# Nanobody design against FlaR

The target is the bacterial DNA topology modulation protein FlaR, possibly a single domain of it. Its site spans helices and neighboring loops, mixing aromatic and charged side chains. The binder is a 118-residue nanobody with three variable loops, CDR1 to CDR3.

Target sequence: MKIQIIGYSGSGKSTLAKTLANHYNLPLLYLDAVNFYDNWQERTFEEKNAIVEKFLNDNPDGWVIDGNYSNIGKRRFEESDITIFLNYNRFYCYKMAKQRFKENKNKKRESCPCIETFDLGFRWWILYQSRTNKRRKKHIENLNKTKNIKLTFKNRKQLEKYLRKNNILN

Starting nanobody: QVQLQESGGGLVQAGGSLRLSCAASGSTLSTYDVGWYRQAPGKEREFVAAINSDGSTFYADSVKGRFTISRDNAKNTVYLQMNSLKPEDTAVYYCAVFRYDFGFRLYWGQGTQVTVSS

Structure prediction before any mutation:
Amino acid sequence: MKIQIIGYSGSGKSTLAKTLANHYNLPLLYLDAVNFYDNWQERTFEEKNAIVEKFLNDNPDGWVIDGNYSNIGKRRFEESDITIFLNYNRFYCYKMAKQRFKENKNKKRESCPCIETFDLGFRWWILYQSRTNKRRKKHIENLNKTKNIKLTFKNRKQLEKYLRKNNILN
Amino acid sequence: QVQLQESGGGLVQAGGSLRLSCAASGSTLSTYDVGWYRQAPGKEREFVAAINSDGSTFYADSVKGRFTISRDNAKNTVYLQMNSLKPEDTAVYYCAVFRYDFGFRLYWGQGTQVTVSS
């Protein structure tokens, strides 16, 4: 079983990816971890693509991949059995991102001059910059590249109903 | 680690122009969303302008038609062209960087002072 998860920032993609990988006992790849070295320097396109291609080759029987990057490891769209789009309301994603930021408040210390608060810059970005028509269209295009099962959830209640029906969530 | 260098601030007469620069090292800005914010003395920080990695631009109502944000990928720099400056544009201007799909990694620069005299 080969599963892709796409969606807006703050929608809980990585949490869902981990839940599905644990339930089905599948290898898991986060595309954000592919993007960066440990020091937050971005890898080259060739390096990113090589990592994803190796992951696909090493796991021919199944996987879970979390991330939106359509230009990296394009083969995953052809091989996927299921693509899940977390198409959540921007205000809900805002609330979830705020909660996650509070939970990680004291984990970003001297190694990174990171923002310690849920500031105006990030609030503006998550509500407006991440929600352009271009970015919505890109998500829909990526979902439609999947040949097999395409799932769209507009809220967490719909997702939880699906997970319970499939015995993934109690 | 991404490091941001802001420049181009200064003193200018009302009606004048300045161009602010936000240059990055340690990463390629072309894949990031970049925003400009400002803070006047005694006021809260406010949004000014932003440019997404896909080229989409955003402006606060107070600066529309006067300010232009642009990106030069060859120089790894984002610019804020500020024309027809007014005394109320006086503030410290900050550059902020966001990753499109992983938006909780935010860097702020130290800021650059813009002062518009009447």
């Amino acid at each position: 079983m080969k599963i892709q998860i796409i969606g807006y920032s703050g929608s809980g993609k990585s949490t869902l990816a981990k839940t599905l990988a644990n339930h089905y006992n599948l290898p898991l790849l986060y595309l954000d971890a592919v993007n960066f070295y440990d020091n937050w320097q971005e890898r080259t396109f060739e390096e990113k693509n090589a990592i994803v291609e190796k992951f696909l080759n090493d796991n021919p029987d199944g996987w879970v991949i979390d991330g939106n990057y359509s230009n990296i490891g394009k083969r995953r769209f052809e091989e996927s059995d299921i693509t899940i789009f977390l198409n959540y309301n921007r205000f809900y994603c805002y609330k979830m991102a705020k909660q996650r930021f509070k939970e990680n408040k004291n984990k970003k210390r001297e190694s990174c001059p990171c923002i310690e608060t849920f500031d105006l810059g990030f609030r503006w970005w998550i509500l407006y910059q991440s929600r352009t028509n271009k970015r919505r269209k890109k998500h829909i295009e990526n979902l439609n590249k999947t040949k097999n099962i395409k799932l769209t959830f507009k809220n967490r209640k719909q997702l939880e109903k699906y997970l319970r029906k499939n015995n993934i969530l109690n | 680690q991404v490091q941001l260098q802001e420049s181009g601030g200064g003193l200018v007469q009302a009606g004048g122009s300045l161009r602010l620069s936000c240059a990055a090292s340690g990463s390629t800005l072309s894949t990031y969303d970049v925003g400009w914010y400002r803070q006047a003395p005694g006021k809260e920080r406010e949004f000014v302008a932003a440019i997404n990695s896909d080229g989409s631009t955003f402006y606060a109502d107070s600066v529309k038609g006067r300010f232009t944000i642009s990106r030069d990928n060859a120089k790894n720099t984002v610019y804020l062209q500020m024309n027809s400056l007014k005394p109320e544009d006086t503030a410290v201007y900050y550059c902020a960087v966001f990753r499109y799909d992983f938006g909780f990694r935010l860097y702020w620069g130290q800021g650059t002072q813009v002062t518009v005299s009447s």

None of these binders has been made or tested, and all structures and binding effects are computed. Numbering is sequential along each chain and follows no antibody scheme. Each mutant is built on and compared with the parent sequence, meaning the best design so far. Edits always refer to the binder.

## 1. p.Phe58Arg

Binder Phe58, in CDR2, rests against target Tyr128, Gln129 and Thr132. Predicted binding after p.Phe58Arg is greatly reduced.

The mutant has no reliable bound position, so its contacts are unknown. A flexible, charged arginine is probably a poor substitute for a flat ring on this uncharged patch. Phe58 stays.

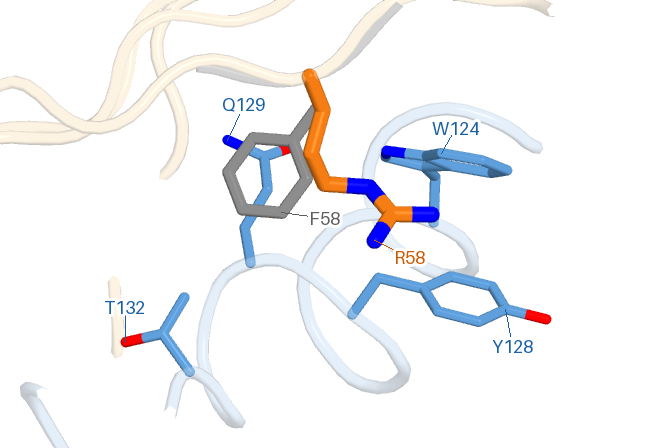
Close-up of p.Phe58Arg overlaid on the parent's pose, with the old side chain in gray, the new one in orange and target Trp124, Tyr128, Gln129 and Thr132 in blue. Dashes in these pictures mark polar contacts in a single prediction; some don't hold up in repeat predictions, and the text doesn't count them.

## 2. p.Ser27Asn

Binder Ser27, in CDR1, has no lasting contact with the target. Mutant and parent sequence are predicted to bind about equally.

Asn27 reaches target Glu42, while binder Trp108 loses touch with target Gly121. A small polar contact at the rim seems to add little, and the edit is not kept.

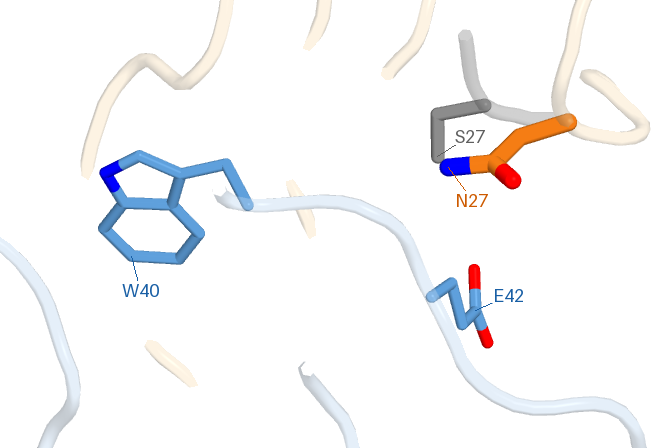
p.Ser27Asn with target Trp40 and Glu42.

## 3. p.Val34Ser + p.Ser56Gln + p.Arg105Phe

Binder Val34, in CDR1, makes no regular target contact. Ser56, in CDR2, grazes target Thr132 and Lys134, and Arg105, in CDR3, lies against target Trp40. With these edits, predicted affinity falls sharply.

No dependable complex emerges. Position 34 usually points into a nanobody's core, where serine could weaken the support for CDR1, but any of the edits may be responsible. All are dropped.

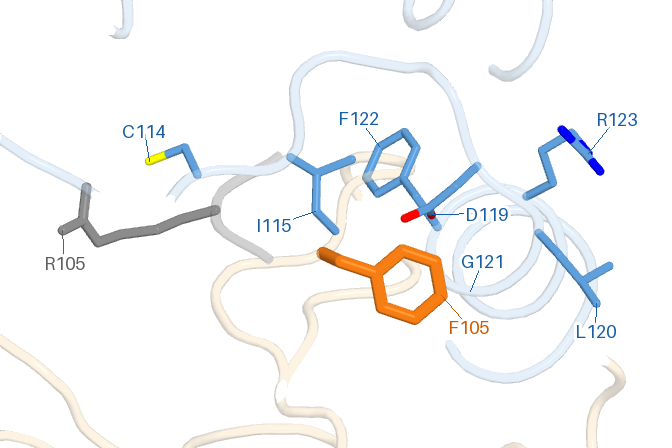
p.Arg105Phe overlaid on the parent's pose, with target Asp119, Leu120, Gly121, Phe122 and Arg123.

## 4. p.Phe98Thr + p.Tyr100His + p.Leu106Ile

In CDR3, binder Phe98 sits against target Phe122 and Trp125, Tyr100 meets target Arg135, and Leu106 only skims target Asp119 and Phe122. The prediction flags this set as an affinity gain.

Thr98 keeps Trp125 but gives up Phe122, and His100 still meets Arg135. Ile106 now fits against target Asp119, Gly121 and Phe122. A smaller residue at 98 may let the branched isoleucine settle onto this helix end, although no edit is tried alone. This mutant becomes the parent sequence.

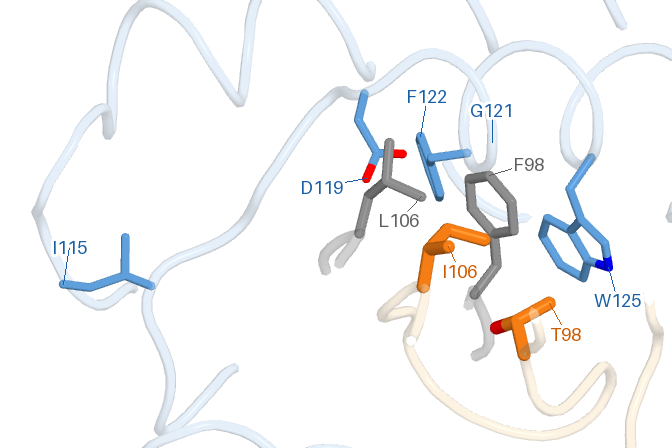
p.Leu106Ile and p.Phe98Thr with target Asp119, Gly121, Phe122 and Trp125.

## 5. p.Phe104Tyr

Binder Phe104, in CDR3, leans on target Phe122. Engineered into the parent sequence, p.Phe104Tyr loosens predicted binding.

Tyr104 only brushes target Trp40, Thr117 and Phe122. Binder Asp54 gains a hydrogen bond to target Thr132, and binder Phe102 reaches target Asn68. However, binder Arg45, Ala50 and Ile106 lose target Leu120, Gln129 and Phe122, respectively. The added hydroxyl finds no hydrogen-bond partner on the target and may unsettle the surrounding fit. The edit is discarded.

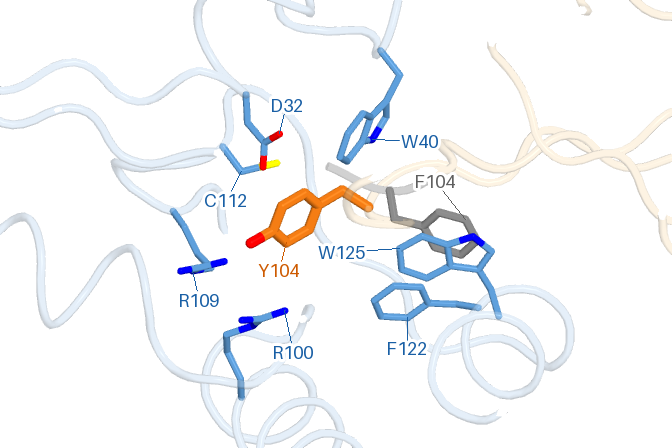
p.Phe104Tyr with target Asp32, Trp40, Cys112, Phe122 and Trp125.

## 6. p.Asp54Glu

Binder Asp54, in CDR2, touches target Lys134 and forms a salt bridge with target Arg135. Modelled binding after p.Asp54Glu is much reduced.

The mutant cannot be placed on the target with confidence. Glutamate keeps the charge but adds a methylene, which suggests that the salt bridge, or the turn that presents it, depends on aspartate's short reach. Asp54 stays.

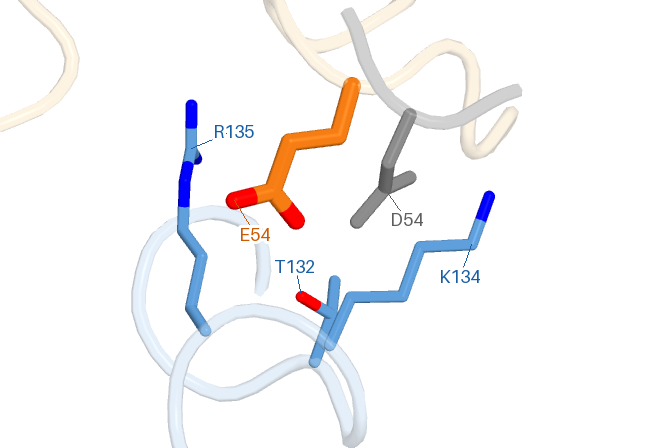
p.Asp54Glu with target Thr132, Lys134 and Arg135.

## 7. p.Asp54Glu + p.Asp101Phe + p.Phe102Leu

Binder Asp54 pairs with target Arg135 and touches Lys134. In CDR3, Asp101 contacts target Tyr69, and Phe102 lies against target Asn35, Phe36 and Tyr69. Compared with the parent sequence, the mutant is expected to bind far more weakly.

Its bound position is unresolved. Since p.Asp54Glu is very damaging alone, this shows only that the CDR3 edits do not rescue it. None is carried forward.

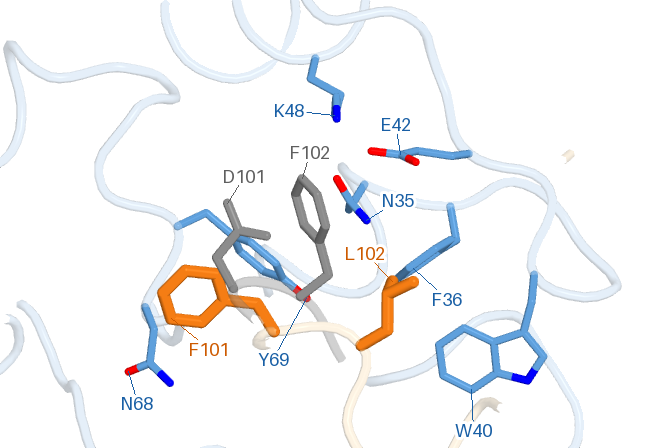
p.Phe102Leu and p.Asp101Phe overlaid on the parent's pose, with target Asn35, Phe36, Trp40 and Tyr69.

## 8. p.Phe104Trp

Binder Phe104 has its ring against target Phe122. With p.Phe104Trp, computed affinity stays about where it was.

Trp104 hydrogen-bonds to target Asp32 and also contacts Trp40, Cys112 and Phe122. The contacts do not explain the lack of gain, though fitting the large indole may cost as much as it returns. The parent sequence is unchanged.

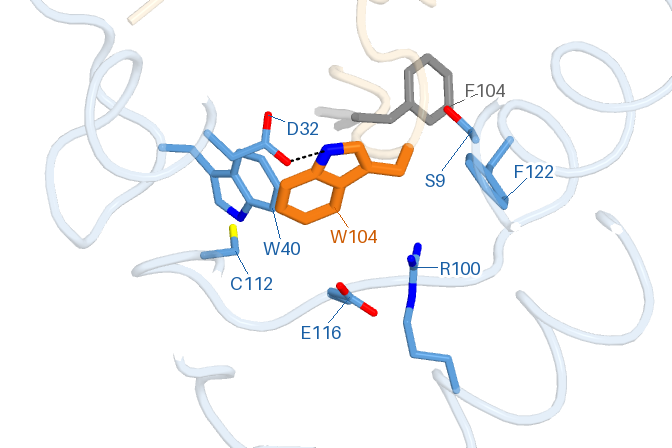
p.Phe104Trp with target Asp32, Trp40, Cys112 and Phe122.

## 9. p.Ser53Asp + p.Arg99Ser + p.Phe102Ile

Binder Ser53, in CDR2, hydrogen-bonds to target Arg135. Arg99, in CDR3, forms a salt bridge with target Glu42 but lies near the like-charged Lys48. Phe102 contacts target Asn35, Phe36 and Tyr69. The prediction flags this set as roughly neutral for affinity.

The nanobody shifts on the target. Asp53 makes a salt bridge with Arg135, Ser99 grazes target Trp125, and Ile102 meets target Phe36 and Trp40. Binder Arg105 gains a salt bridge with target Asp119 and contact with Gly121 and Phe122. Meanwhile, binder Asp33 stops resting on Trp125, and binder Tyr37 and Arg45 leave target Leu120. Gains and losses appear to cancel, and the edits are not kept.

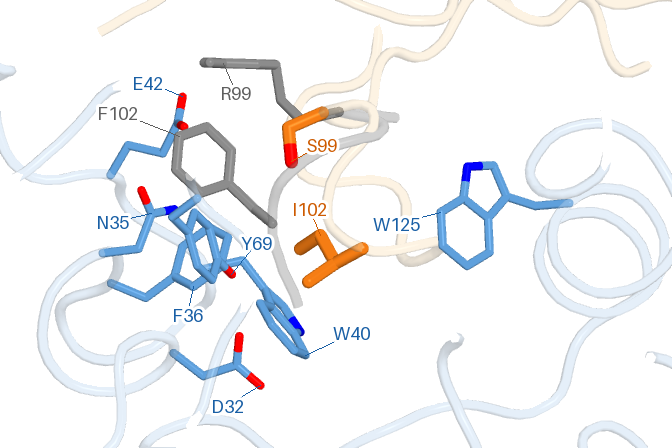
p.Phe102Ile and p.Arg99Ser with target Asn35, Phe36, Trp40, Glu42, Tyr69 and Trp125.

## 10. p.Phe104Gly

Binder Phe104 still rests on target Phe122. Engineered into the parent sequence, p.Phe104Gly greatly tightens predicted binding.

Gly104 makes only faint contact with target Thr117 and Phe122, and binder His100 loses target Arg135. Binder Phe102, however, gains target Trp40 and Cys112. Glycine probably gives CDR3 the room or backbone freedom to seat that ring. Size alone is not the rule, since tryptophan is tolerated here while tyrosine is unfavorable. This mutant becomes the parent sequence.

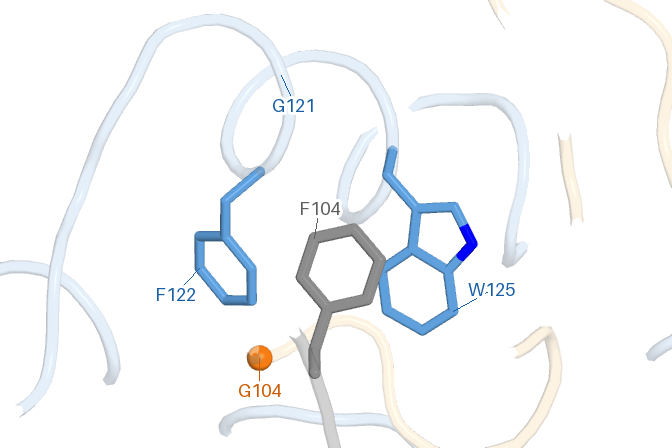
p.Phe104Gly with target Gly121, Phe122 and Trp125.

## 11. p.Arg99Ser + p.Phe102Leu + p.Gly104Leu

Binder Arg99 pairs with target Glu42, close to Lys48. Phe102 nestles among target Asp32, Phe36, Trp40 and Cys112, while Gly104 skims target Thr117 and Phe122. Predicted binding after these edits is greatly reduced.

Ser99 loses the salt bridge and only brushes target Trp125. Leu102 contacts target Asp32, Phe36 and Tyr69 and makes a backbone hydrogen bond to target Ser9. Leu104 takes over Trp40 and Cys112 and reaches target Glu116. The leucines may fill this space less well than an aromatic ring with a glycine nearby, but the edits cannot be separated. All are dropped.

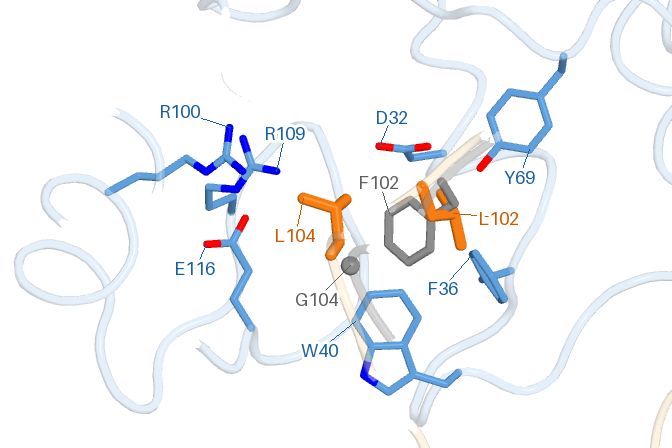
p.Phe102Leu and p.Gly104Leu with target Asp32, Phe36, Trp40, Tyr69 and Glu116.

## 12. p.Asp54Tyr

Binder Asp54 contacts target Lys134, including a backbone hydrogen bond, and forms a salt bridge with target Arg135. Against the parent sequence, the mutant is predicted to bind far more weakly.

No trustworthy arrangement is found. Tyrosine removes the charge and adds bulk. Together with the glutamate result, this suggests that the basic patch needs a side chain that is short and probably acidic too. Asp54 stays.

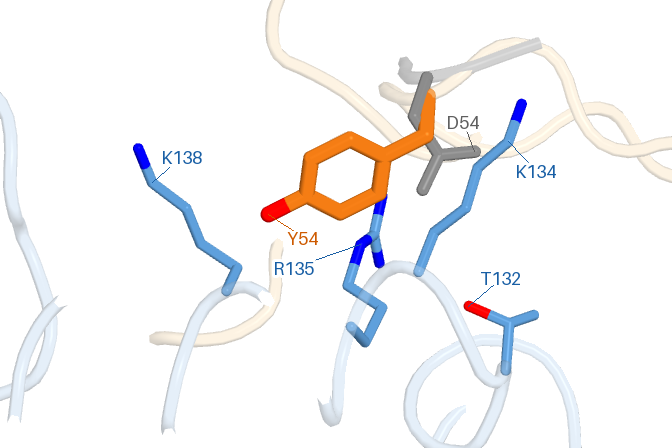
p.Asp54Tyr overlaid on the parent's pose, with target Thr132, Lys134, Arg135 and Lys138.

## 13. p.Tyr32Asn + p.Asp33Pro + p.Tyr107Phe

In CDR1, binder Tyr32 hydrogen-bonds to target Glu42. Asp33 lies against target Trp125, hydrogen-bonds to it and forms a salt bridge with target Arg135. In CDR3, Tyr107 hydrogen-bonds to the backbone of target Trp40. With these edits, expected affinity falls steeply.

The complex is too uncertain to show new contacts. Asparagine has less reach than tyrosine, proline has no carboxylate, and phenylalanine lacks a hydroxyl, so each edit could break a polar link. Their shares are unknown, and none is kept.

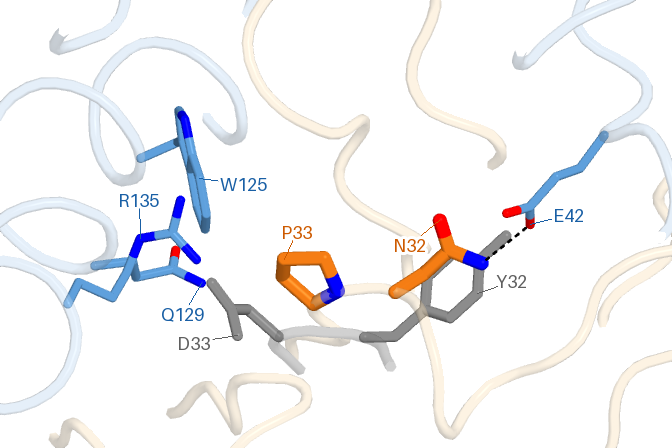
p.Asp33Pro and p.Tyr32Asn with target Glu42, Trp125, Gln129 and Arg135.

## 14. p.Asp54Tyr + p.Gly104Ser + p.Tyr107Arg

Binder Asp54 engages target Lys134 and Arg135, Gly104 grazes target Thr117 and Phe122, and Tyr107 bonds to the backbone of target Trp40. The prediction flags this set as a large affinity loss.

The mutant has no well-defined placement. Because p.Asp54Tyr alone causes a large loss, little can be inferred about the other edits. The parent sequence stands.

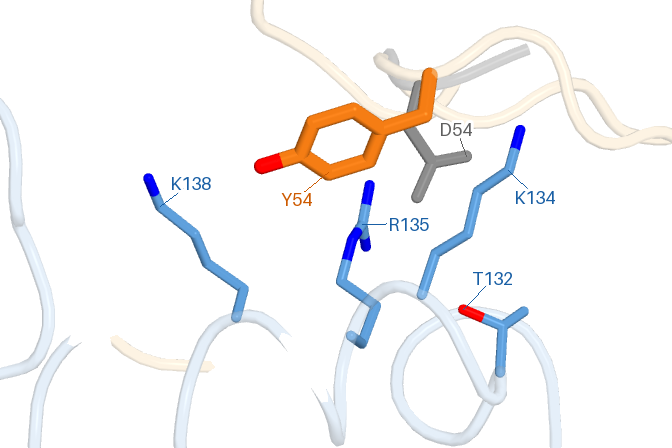
p.Asp54Tyr overlaid on the parent's pose, with target Thr132, Lys134, Arg135 and Lys138.

## 15. p.Asp33Thr + p.Gly104Ser + p.Tyr107Phe

Binder Asp33 links target Trp125 and Arg135, Gly104 lightly meets target Thr117 and Phe122, and Tyr107 hydrogen-bonds to target Trp40. Engineered into the parent sequence, these edits greatly loosen modelled binding.

Again no credible complex forms. Threonine cannot make the salt bridge, serine may restrict the loop, and phenylalanine has no hydroxyl to bond with. Mutant 13 also loses Asp33 and Tyr107, which casts suspicion on that pair without isolating either. The edits are not kept.

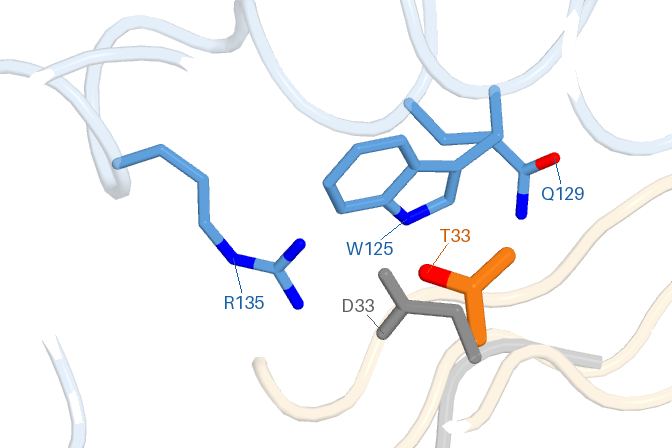
p.Asp33Thr with target Trp125, Gln129 and Arg135.

## Final design and what the predictions favor

The best design is mutant 10, carrying p.Phe98Thr + p.Tyr100His + p.Gly104's parent-derived companion p.Leu106Ile together with p.Phe104Gly, all in CDR3. It is predicted to bind far better than the starting nanobody, with a confidently modelled interface.

Final nanobody: QVQLQESGGGLVQAGGSLRLSCAASGSTLSTYDVGWYRQAPGKEREFVAAINSDGSTFYADSVKGRFTISRDNAKNTVYLQMNSLKPEDTAVYYCAVTRHDFGGRIYWGQGTQVTVSS

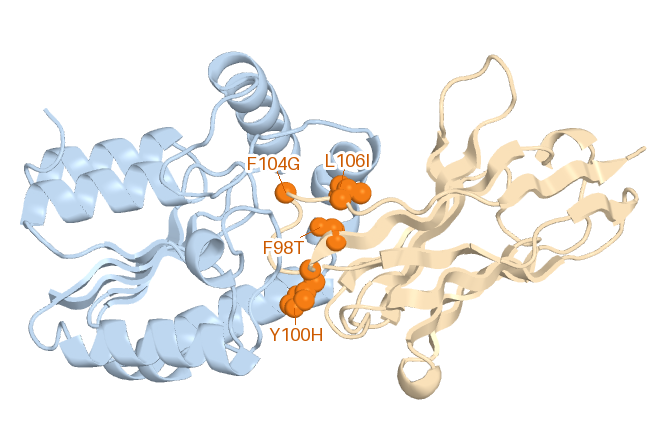
The whole final complex, with the target in pale blue, the binder in pale orange and the side chains that differ from the start as orange spheres.

The predictions favor short polar side chains around target Arg135, supplied by binder Asp33, Asn52, Ser53 and Asp54. The evidence is clearest for Asp54, where even glutamate is disfavored. Beside them, binder Phe58 covers target Tyr128, Gln129 and Thr132, and arginine is a poor replacement.

In CDR3, the predictions favor glycine at 104, apparently so that binder Phe102 can sit among target Phe36, Trp40 and Cys112. Thr98, His100 and Ile106 are favored as a group, with Ile106 against target Asp119, Gly121 and Phe122. Framework Tyr37, Arg45, Phe47 and Trp108 cover target Asp119 to Gly121 and Trp124, but are never varied.

The changes to avoid are longer side chains at binder position 54, arginine at 58 and, on the earlier parent's evidence, tyrosine at 104. Removing the polar groups of binder Tyr32, Asp33 or Tyr107 also looks risky, though that evidence comes only from combined edits. Extra contacts alone, as with Asn27 or Trp104, bring no predicted gain.